# Engineering a nanobody against phosphoribosylanthranilate isomerase

The starting design is a 123-residue nanobody (VHH) set against N-(5'-phosphoribosyl)anthranilate isomerase from Acidobacteriota. All structures and binding outcomes here are computed predictions, not measurements.

Target sequence: MTWIKICGTTNVSDALTAVDAGADAVGFVFFEGSPRKVNKETARDIVSQLPDHVEKVGVFVNPEQGQVVDTVNEVRLTATQCRLQRPANGPAEGERFYQPIRILVPLSVPLLLQDENRLRGLIADFSRVADEANRPGRPKKSNQLDTFLLDSGTPQEPGGTGKKFDWQRIAPLVQIMNKSVKVVIAGGLTPDNIAEAMRILRPWGVDVASGVEVEPGKKDPGKVRVNSSICCGLTQAGPRRYFSLAV

Starting nanobody: QVQLVESGGGLVQAGGSLRLSCAASGSISFINYRGWYRQAPGKERELVAAIDFNYETNYADSVKGRFTISRDNAKNTVYLQMNSLKPEDTAVYYCNFLNIYLGDGTFRSDDYWGKGTPVTVSS

This is the structural model for those sequences.
């Protein structure tokens, strides 16, 4: 089953709609300049009303020192998605999450495709990751960086542009990544294009924000349900099957 | 336990070029930042260029268009191509690796520095 994240959740009704439609995760935006930004108090109130099995993802861009850990712990997030430029200092020593957290590591597809040496470099990097992951005698795979999110964001437009990227050109990287890590595809996904993205890339998961909205920060329940139904049907390999996820 | 070795510094005339290299030994995390800093006599150390694990780059305004940072993860190296050098680029250049560790209930970093390589640009 494809892992489904609905990002940019700003209110309880939209979060519950996403969960009822079969989302595995909901996302909350904590960076300035996003029309989907929420404060910690709003996010905590929403999170307290969500089932435990749903992941709660905090999205950060260049967070201040201590902000990630404080927000995770106060809101009770289960995962983070952080876009970092070179931090002036590293994270504060001794900071601790209240529990183990899933880390979604963003990769900018537009920047990778601008320079074939970058793309080739990452293919080589992930080839080495795959070789090490499969080496005999390795005792643990848990708690390592295993989830990567490919998106259309750039430093100038970090929240996603509503534009899809060239799935065919990035497919060789995704193929090697799939051997050892979980790949989430984001950026410009809509009910109209998500089936093609999934067929080309065969990702572990998908992340949708603006493609299922009425306006920034407000979800369209019908689009959310159609998006989840398409994702569920395609991953089951065979006749389409509807349960409570199809509306 | 990570050691950094810079090379490629020296004396060059204004308008010339140099290529700095820095090789790391030891264990490097997947999420890492590599960079070049410089310090002129009597000045504070300043960032020249940085490159992250996603190959995104950042440059000081004074070097944009003249300097290019790159990395080679198979060799655990970072490079600085310095073109159109000016007397004000004269400094000791330091290599830096910043390793970010996540996932064991902590969020921490380890910061490593080279000993520096002098660059002198004569007019």
């Amino acid at each position: 089953m494809t892992w489904i994240k609905i990002c940019g959740t700003t209110n309880v009704s939209d979060a519950l709609t996403a969960v009822d439609a079969g989302a595995d995760a909901v996302g909350f935006v904590f960076f300035e300049g996003s029309p989907r930004k929420v404060n910690k108090e709003t996010a905590r109130d929403i999170v307290s009303q969500l089932p435990d099995h749903v992941e709660k993802v905090g999205v950060f861009v260049n967070p201040e020192q201590g902000q990630v850990v404080d927000t995770v712990n106060e809101v009770r997030l289960t995962a983070t998605q952080c876009r970092l430029q070179r931090p002036a200092n590293g994270p504060a020593e001794g900071e601790r999450f209240y529990q183990p957290i899933r880390i979604l590591v963003p990769l900018s597809v537009p920047l990778l495709l601008q320079d074939e040496n970058r793309l080739r470099g990452l293919i080589a990097d992930f080839s080495r990751v795959a070789d090490e992951a499969n080496r005999p005698g390795r005792p643990k795979k848990s708690n390592q960086l295993d989830t990567f999110l490919l998106d259309s964001g750039t430093p100038q437009e970090p929240g996603g542009t509503g534009k899809k990227f060239d799935w065919q050109r990035i497919a060789p990287l995704v193929q090697i990544m799939n051997k050892s890590v979980k790949v989430v595809i984001a950026g410009g996904l809509t009910p109209d294009n998500i089936a093609e993205a999934m067929r080309i890339l065969r990702p572990w998961g998908v992340d949708v924000a603006s493609g299922v909205e009425v306006e920034p920060g407000k979800k369209d329940p019908g689009k959310v349900r159609v998006n989840s139904s398409i994702c569920c049907g395609l991953t089951q390999a065979g006749p389409r099957r509807y349960f409570s996820l199809a509306v | 336990q990570v050691q950094l070795v810079e090379s490629g510094g020296g004396l060059v005339q204004a308008g010339g070029s140099l290529r700095l290299s820095c090789a790391a030994s030891g264990s490097i995390s997947f999420i890492n930042y590599r960079g070049w800093y410089r310090q002129a006599p009597g000045k504070e150390r300043e960032l020249v260029a940085a490159i992250d694990f996603n190959y995104e780059t950042n440059y000081a305004d004074s070097v944009k268009g003249r300097f290019t940072i790159s990395r080679d993860n198979a060799k655990n190296t970072v490079y600085l191509q310095m073109n159109s050098l000016k007397p004000e680029d004269t400094a000791v250049y330091y290599c830096n690796f910043l390793n970010i560790y996540l996932g064991d209930g902590t969020f921490r970093s380890d910061d490593y520095w080279g000993k520096g390589t002098p660059v002198t640009v004569s007019s």

Numbering runs sequentially along each chain, without an antibody scheme. In CDR1, Phe30 and Ile31 cover a hydrophobic patch that includes target Val105, Phe126 and Phe148. In CDR2, Tyr55 lies against target Arg118 and Leu122, while Glu56 forms a salt bridge with target Arg83. CDR3 follows the target's long loop from Pro87 to Phe97. This design is the first lead, and each step mutates the current lead and is compared with it.

## Step 1: Tyr55→Arg/Ser109→Ala

Predicted affinity stands below that of the starting design, which remains the lead. Arg55 forms a salt bridge with target Asp125, but gives up the ring's contact with Leu122 and approaches the target's like-charged Arg128, which may offset the new pairing. In CDR3, Ala109 loses serine's faint contact with target Gly90 and Pro91.

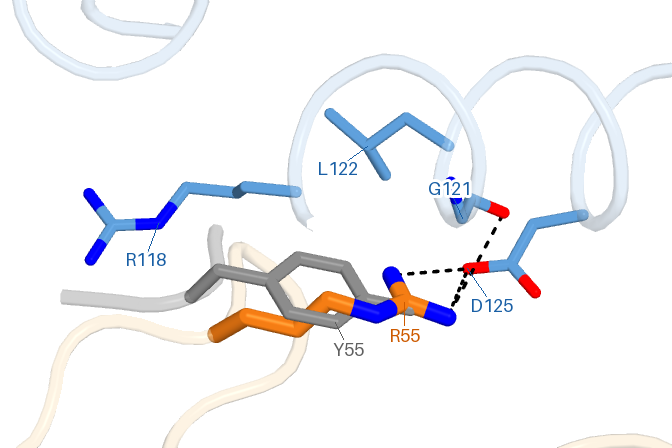
Tyr55→Arg beside target Arg118, Gly121, Leu122 and Asp125, with the old side chain gray, the new one orange and the target blue. In every panel, a dashed line is a polar contact in that particular model; the text goes by what most predictions agree on, which may be fewer bonds.

## Step 2: Tyr33→Trp/Phe53→Ile/Tyr55→Pro/Ser109→Ala

Under these mutations, computed affinity moves downward, and none is kept. Trp33 spreads across target residues 84–87, and Ile53 trades target Val105 for Leu107 and Leu122. Pro55 still meets target Arg118 but loses both of tyrosine's hydrogen bonds, a plausible cost. Ala109 only grazes target Gly90.

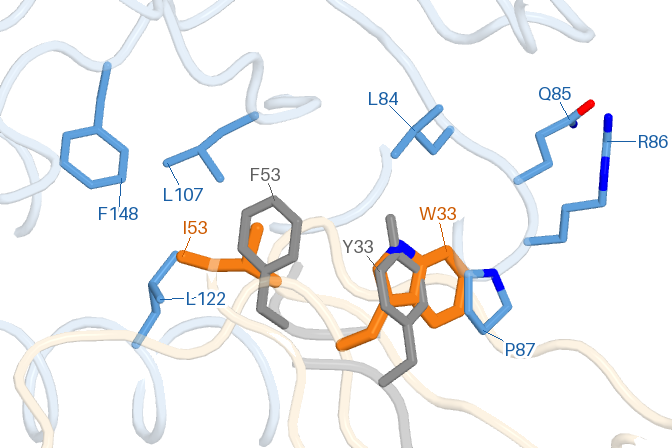
Tyr33→Trp and Phe53→Ile with target Leu84 through Pro87, Leu107 and Leu122.

## Step 3: Phe53→Tyr/Thr106→Val/Ser109→Arg

For this variant, predicted affinity improves, and it becomes the current lead. Tyr53 keeps target Val105, adds Leu107 and hydrogen-bonds to the backbone of Pro106. Val106 moves from target Arg96 to Gly94. Where serine hardly reached, Arg109 bonds to the target backbone at Pro87, Gly90 and Pro91, and its own backbone bonds to Glu93. Arginine's length and multiple donors suit a loop with exposed carbonyls, although the three mutations share the credit.

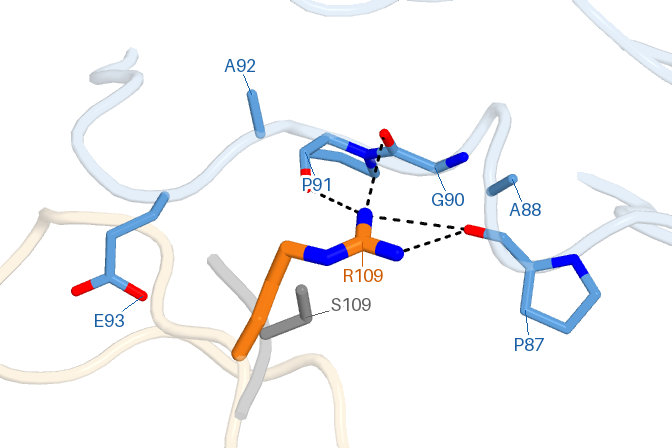
Ser109→Arg with target Pro87, Ala88 and Gly90 through Glu93.

## Step 4: Tyr33→Ser/Leu102→Tyr/Phe107→Val/Asp111→Asn

This set is a gain for modelled binding, and all four mutations are carried forward. Tyr102 extends leucine's contact with target Phe97 to Pro91, Ile101 and Ile103, and hydrogen-bonds to Thr80. Val107 lets go of target Val69 but keeps its backbone bonds to Gly94 and Glu95. Binder residues 103 and 105 also pair backbones with target Ile101 and Phe97, suggesting a better-seated CDR3. Ser33 retains little of tyrosine's contact with target Pro87, and position 111 has no steady partner before or after.

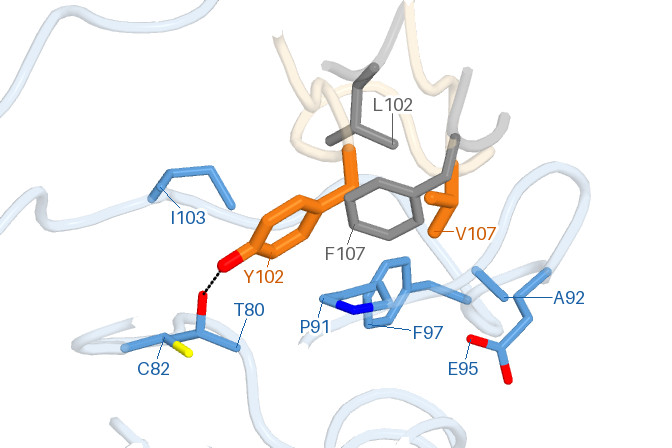
Phe107→Val and Leu102→Tyr among target Thr80, Pro91, Glu95, Phe97 and Ile103.

## Step 5: Gly103→Trp/Arg108→Asn

Computed affinity falls below that of the current lead, which is retained. Trp103 loses glycine's backbone bond to target Ile101 and only brushes Ser142 and Asn143, while neighboring Tyr102 leaves target Thr80 and Pro91. A bulky residue may fit this stretch of CDR3 poorly. Position 108 skims target Glu93 either way.

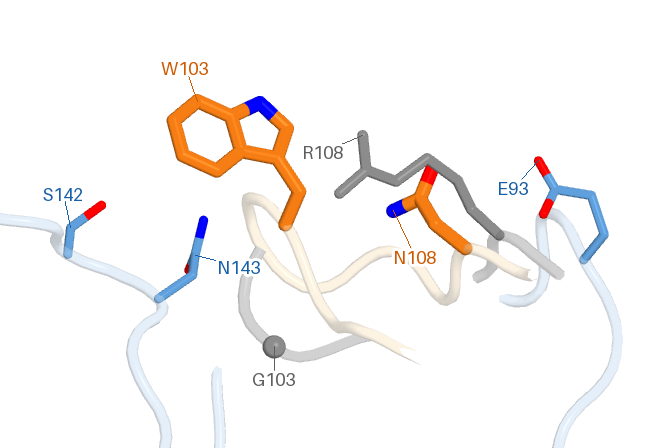
Gly103→Trp and Arg108→Asn near target Glu93, Ser142 and Asn143, with the old binder overlaid on the new pose.

## Step 6: Tyr102→Leu/Arg109→Ser

Restoring these two starting residues moves predicted affinity downward, so the lead stands. Leu102 keeps only target Ile103 of tyrosine's partners, and Ser109 makes none of arginine's hydrogen bonds. The nanobody repositions and loses backbone bonds to target Gly94 and Ile101. At least one of the replaced side chains evidently helps to seat CDR3.

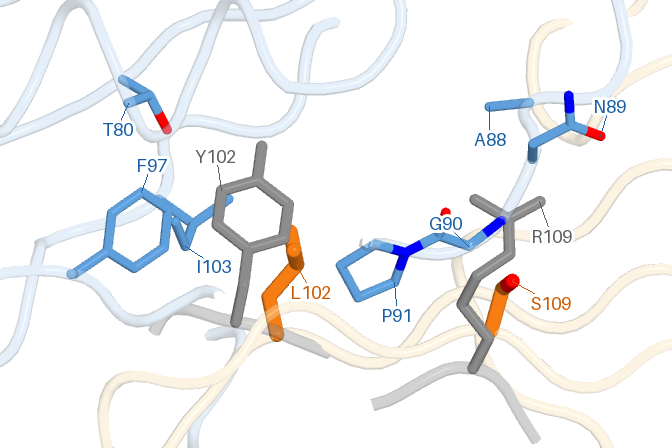
Tyr102→Leu and Arg109→Ser with target Thr80, Gly90, Pro91, Phe97 and Ile103.

## Step 7: Asn58→Lys/Arg108→Glu

Modelled affinity declines, and both mutations are dropped. Lys58 rests against target Arg86, which asparagine only grazed. Glu108 exchanges a faint contact with target Glu93 for a salt bridge to Lys141, which binder Asp110 also joins. However, Ala50 leaves target Pro87 and Tyr102 leaves Thr80. The contacts do not clearly explain why the losses prevail.

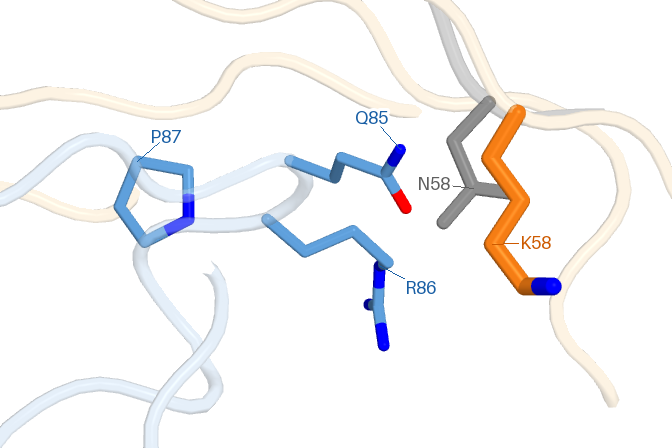
Asn58→Lys beside target Gln85, Arg86 and Pro87.

## Step 8: Ser33→Gly/Tyr55→Leu/Leu98→Pro/Arg109→Lys

This combination is a large loss for predicted binding and is discarded. Lys109 forms a salt bridge with target Glu93 but lacks arginine's bonds to the loop backbone, suggesting that positive charge alone is insufficient. Leu55 loses target Leu112, and Gly33 loses its light contact with Pro87. Pro98 still meets target Pro87, but proline may constrain CDR3, and the binder sits differently.

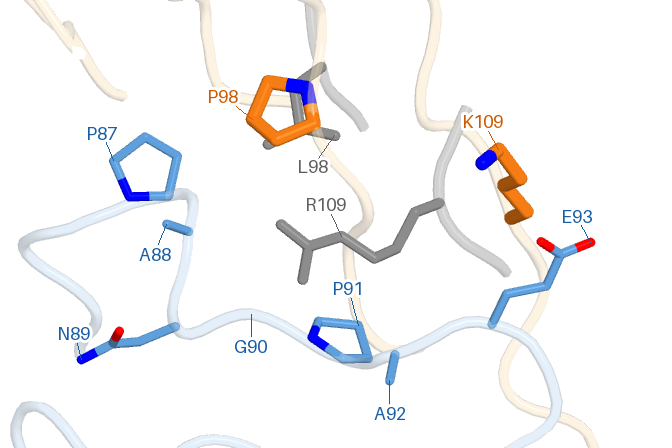
Arg109→Lys and Leu98→Pro along target Pro87 through Glu93.

## Step 9: Ser33→Asn/Tyr102→Arg

Expected affinity stands far below that of the current lead, which stays. Arg102 hydrogen-bonds to the backbones of target Ile101 and Asn143 but abandons Pro91, Phe97 and Ile103, largely nonpolar surroundings that probably suit a ring better than a charge. Asn33 finds no steady partner, and binder Leu98 leaves target Pro87 as the nanobody moves.

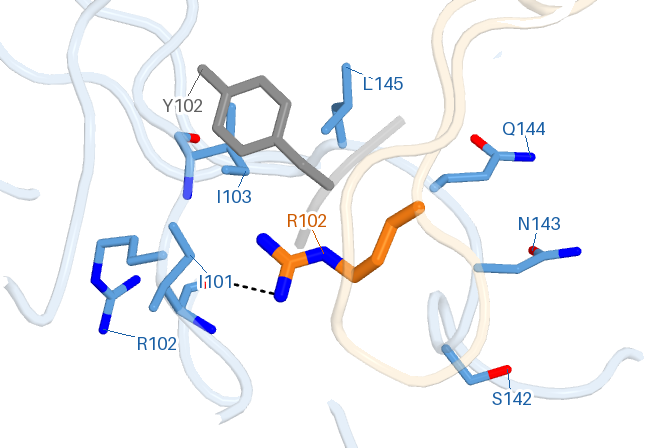
Tyr102→Arg near target Ile101, Ile103, Asn143 and Leu145, with the old binder overlaid on the new pose.

## Step 10: Arg34→Met/Val106→Thr

Computed affinity moves upward, making this the current lead. The direct changes explain little: Met34 in CDR1 just reaches target Pro87, where arginine had no steady contact, and Thr106 meets target Arg96 as valine did. The gain may come from the binder settling differently. Phe30 adds target Val105 and Leu107, and framework Tyr37 bonds to the backbone of target Pro87. Tyr102 loses its bond to target Thr80, so that bond appears dispensable.

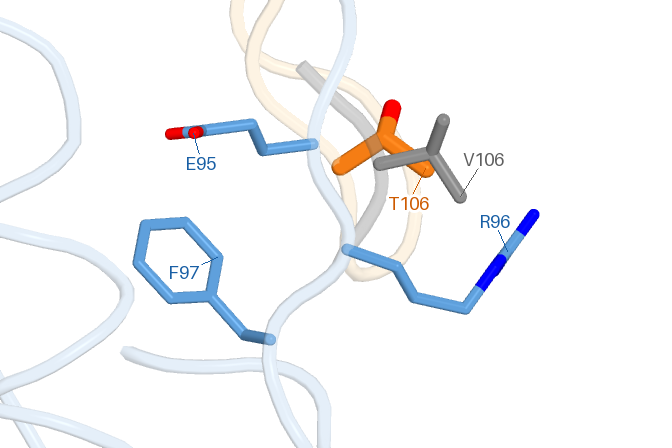
Val106→Thr beside target Glu95, Arg96 and Phe97.

## Step 11: Asp52→Glu/Asn54→Tyr/Glu56→Lys/Asp110→Gln

Predicted affinity declines sharply, and the variant is set aside. Three polar links from CDR2 disappear: Asp52 to the backbone of target Gln85, Asn54 to the backbone of Ser108, and Glu56 to Arg83. Glu52 finds no partner, while Tyr54 meets target Leu107 and Leu122, both of which Phe30 loses in the altered pose. Lys56 lies against target Leu111, its charge now unsuited to Arg83. Position 110 remains peripheral.

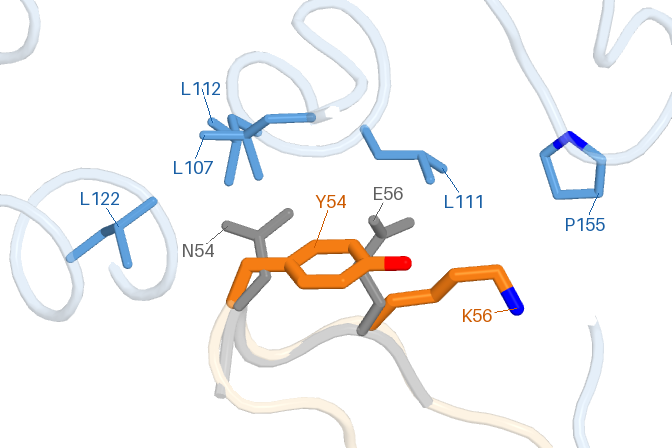
Asn54→Tyr and Glu56→Lys near target Leu107, Leu111 and Leu122, with the old binder overlaid on the new pose.

## Step 12: Ser33→Tyr/Tyr102→Ile/Val107→Phe/Arg109→Ser

These mutations are a heavy loss for modelled binding, and the lead is unchanged. In the lead, Ser33 now bonds to the backbone of target Gln85; Tyr33 bonds to Leu84 instead. Ile102 trades target Phe97 for Leu145. Phe107 reaches target Val68 and Val69 but loses the backbone pairing with Glu95, and Ser109 forfeits the bonds to Arg86 and Glu93. The added hydrophobic contact seems not to compensate as the binder moves.

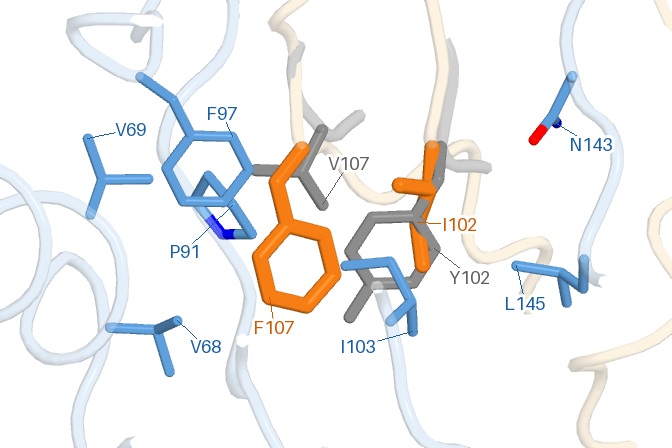
Val107→Phe and Tyr102→Ile among target Val68, Val69, Phe97, Ile103 and Leu145.

## Step 13: Ala50→His/Tyr102→Ile/Asp104→Ser/Arg109→Leu

Computed affinity lies far below that of the current lead, so none of these is adopted. His50 loses alanine's contact with target Pro87, and Ile102 again loses Phe97. Leu109 pairs backbones with target Ala92 instead of Glu93, but its side chain cannot replace arginine's bond to Arg86. Position 104 stays marginal. A looser hold on the long loop is a likely cause.

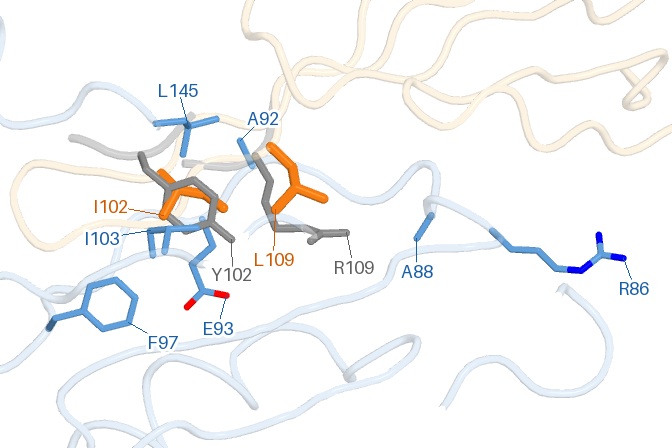
Arg109→Leu and Tyr102→Ile with target Arg86, Ala92, Glu93, Phe97 and Ile103.

## Step 14: Phe30→Ile/Tyr55→Phe/Asn96→Met

Expected affinity moves steeply downward, and the lead is kept. Phe30 spans target Val105, Leu107, Leu122, Phe126, Leu145 and Phe148, whereas the smaller Ile30 reaches only Phe126 and Val129. Underfilling this patch is the most visible explanation, since Phe55 preserves contact with target Leu112 and Arg118, and Met96 in CDR3 with Pro87. Tyr37 also loses its hold on the target loop.

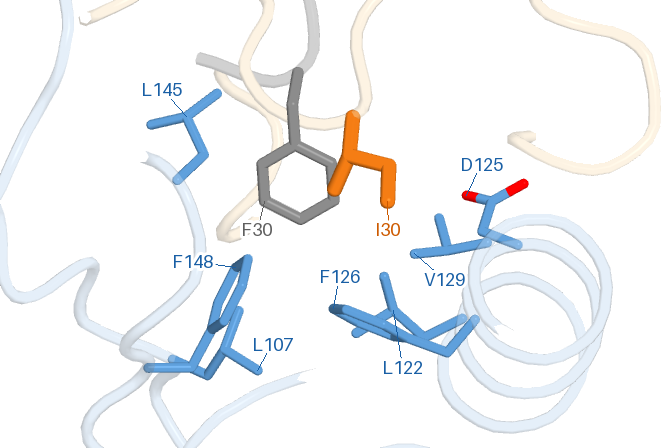
Phe30→Ile among target Leu107, Leu122, Phe126, Val129, Leu145 and Phe148.

## Step 15: Glu56→Gly/Asn111→Lys

Predicted affinity declines greatly, and neither mutation is retained. Gly56 removes the salt bridge to target Arg83 and most of the contact with Leu84. Lys111 keeps the bond that Asn111 now makes to the backbone of target Gly90 and adds one to Ala88, but nearby Arg109 loses its pairing with target Glu93. As in step 11, the missing acid at position 56 is a reasonable suspect.

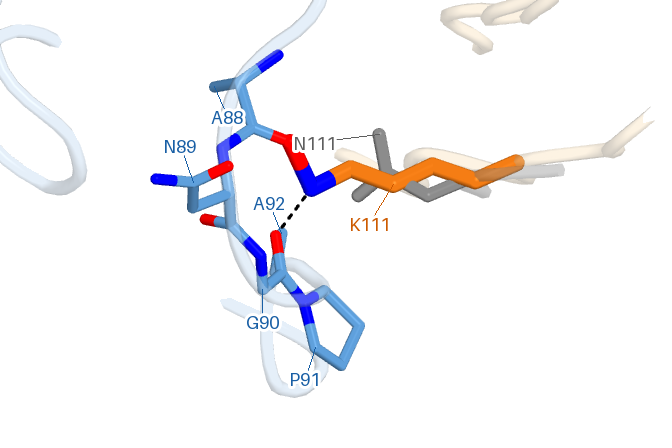
Asn111→Lys beside target Ala88 through Ala92.

## Step 16: Ser33→Lys/Tyr55→Gly/Arg109→Glu

This set is a large loss for computed binding and is not kept. The complex is too uncertain for new contacts to be read. From chemistry alone, Lys33 may crowd serine's place beside target Gln85 to Pro87, Gly55 removes the ring that met Leu112 and Arg118, and Glu109 brings a negative charge to backbone carbonyls and target Glu93.

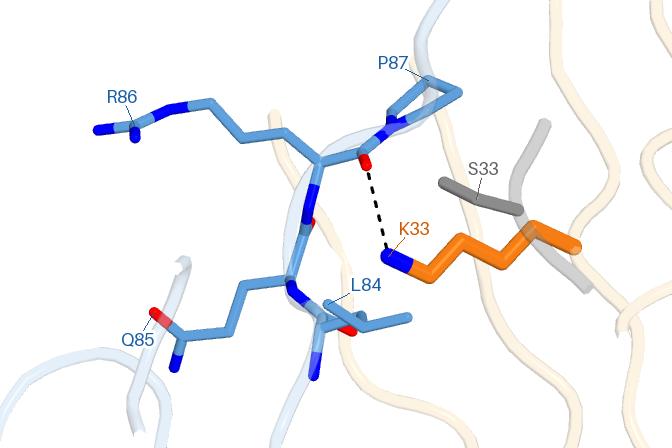
Ser33→Lys with target Leu84, Gln85, Arg86 and Pro87.

## The resulting design

The best design is the lead from step 10, with a confidently modelled interface and far better predicted binding than the start. It carries Tyr33→Ser/Arg34→Met/Phe53→Tyr/Leu102→Tyr/Phe107→Val/Ser109→Arg/Asp111→Asn.

Final nanobody: QVQLVESGGGLVQAGGSLRLSCAASGSISFINSMGWYRQAPGKERELVAAIDYNYETNYADSVKGRFTISRDNAKNTVYLQMNSLKPEDTAVYYCNFLNIYYGDGTVRRDNYWGKGTPVTVSS

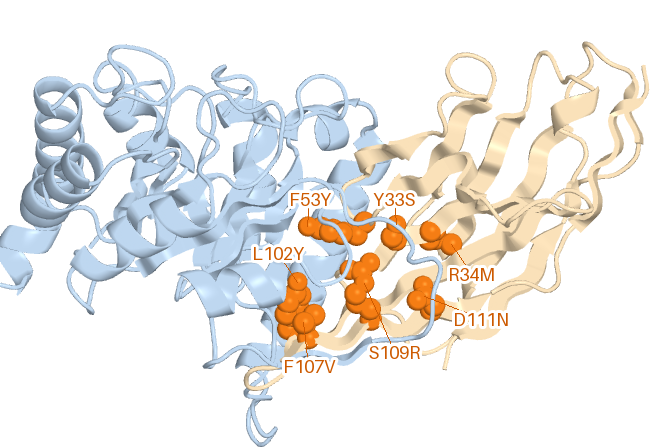
The final complex, with the target pale blue, the binder pale orange and side chains that differ from the start as orange spheres.

## What this target wants from a binder

Because the mutations came in groups, individual preferences are inferences. The predictions favor a large aromatic at binder position 30, supported by Ile31, to fill the hydrophobic patch around target Val105, Leu122 and Phe148. In CDR2 they favor tyrosines at 53 and 55, short hydrogen-bonding side chains at 52 and 54, and an acid at 56 facing target Arg83.

Along the target's long loop, the predictions favor backbone hydrogen bonds, supplied by binder Ser33, Tyr37, Arg109 and Asn111 and by the main chain at 105 and 107. Small Ala50 fits against target Pro87, while Tyr102 and Val107 flank target Phe97.

They disfavor shrinking Phe30, removing the acid at 56, replacing Tyr102 with an aliphatic or charged residue, and adding bulk at 50 or 103. Every variant that replaces Arg109 also fares worse, even with lysine, and new salt bridges do not rescue variants that give up established contacts.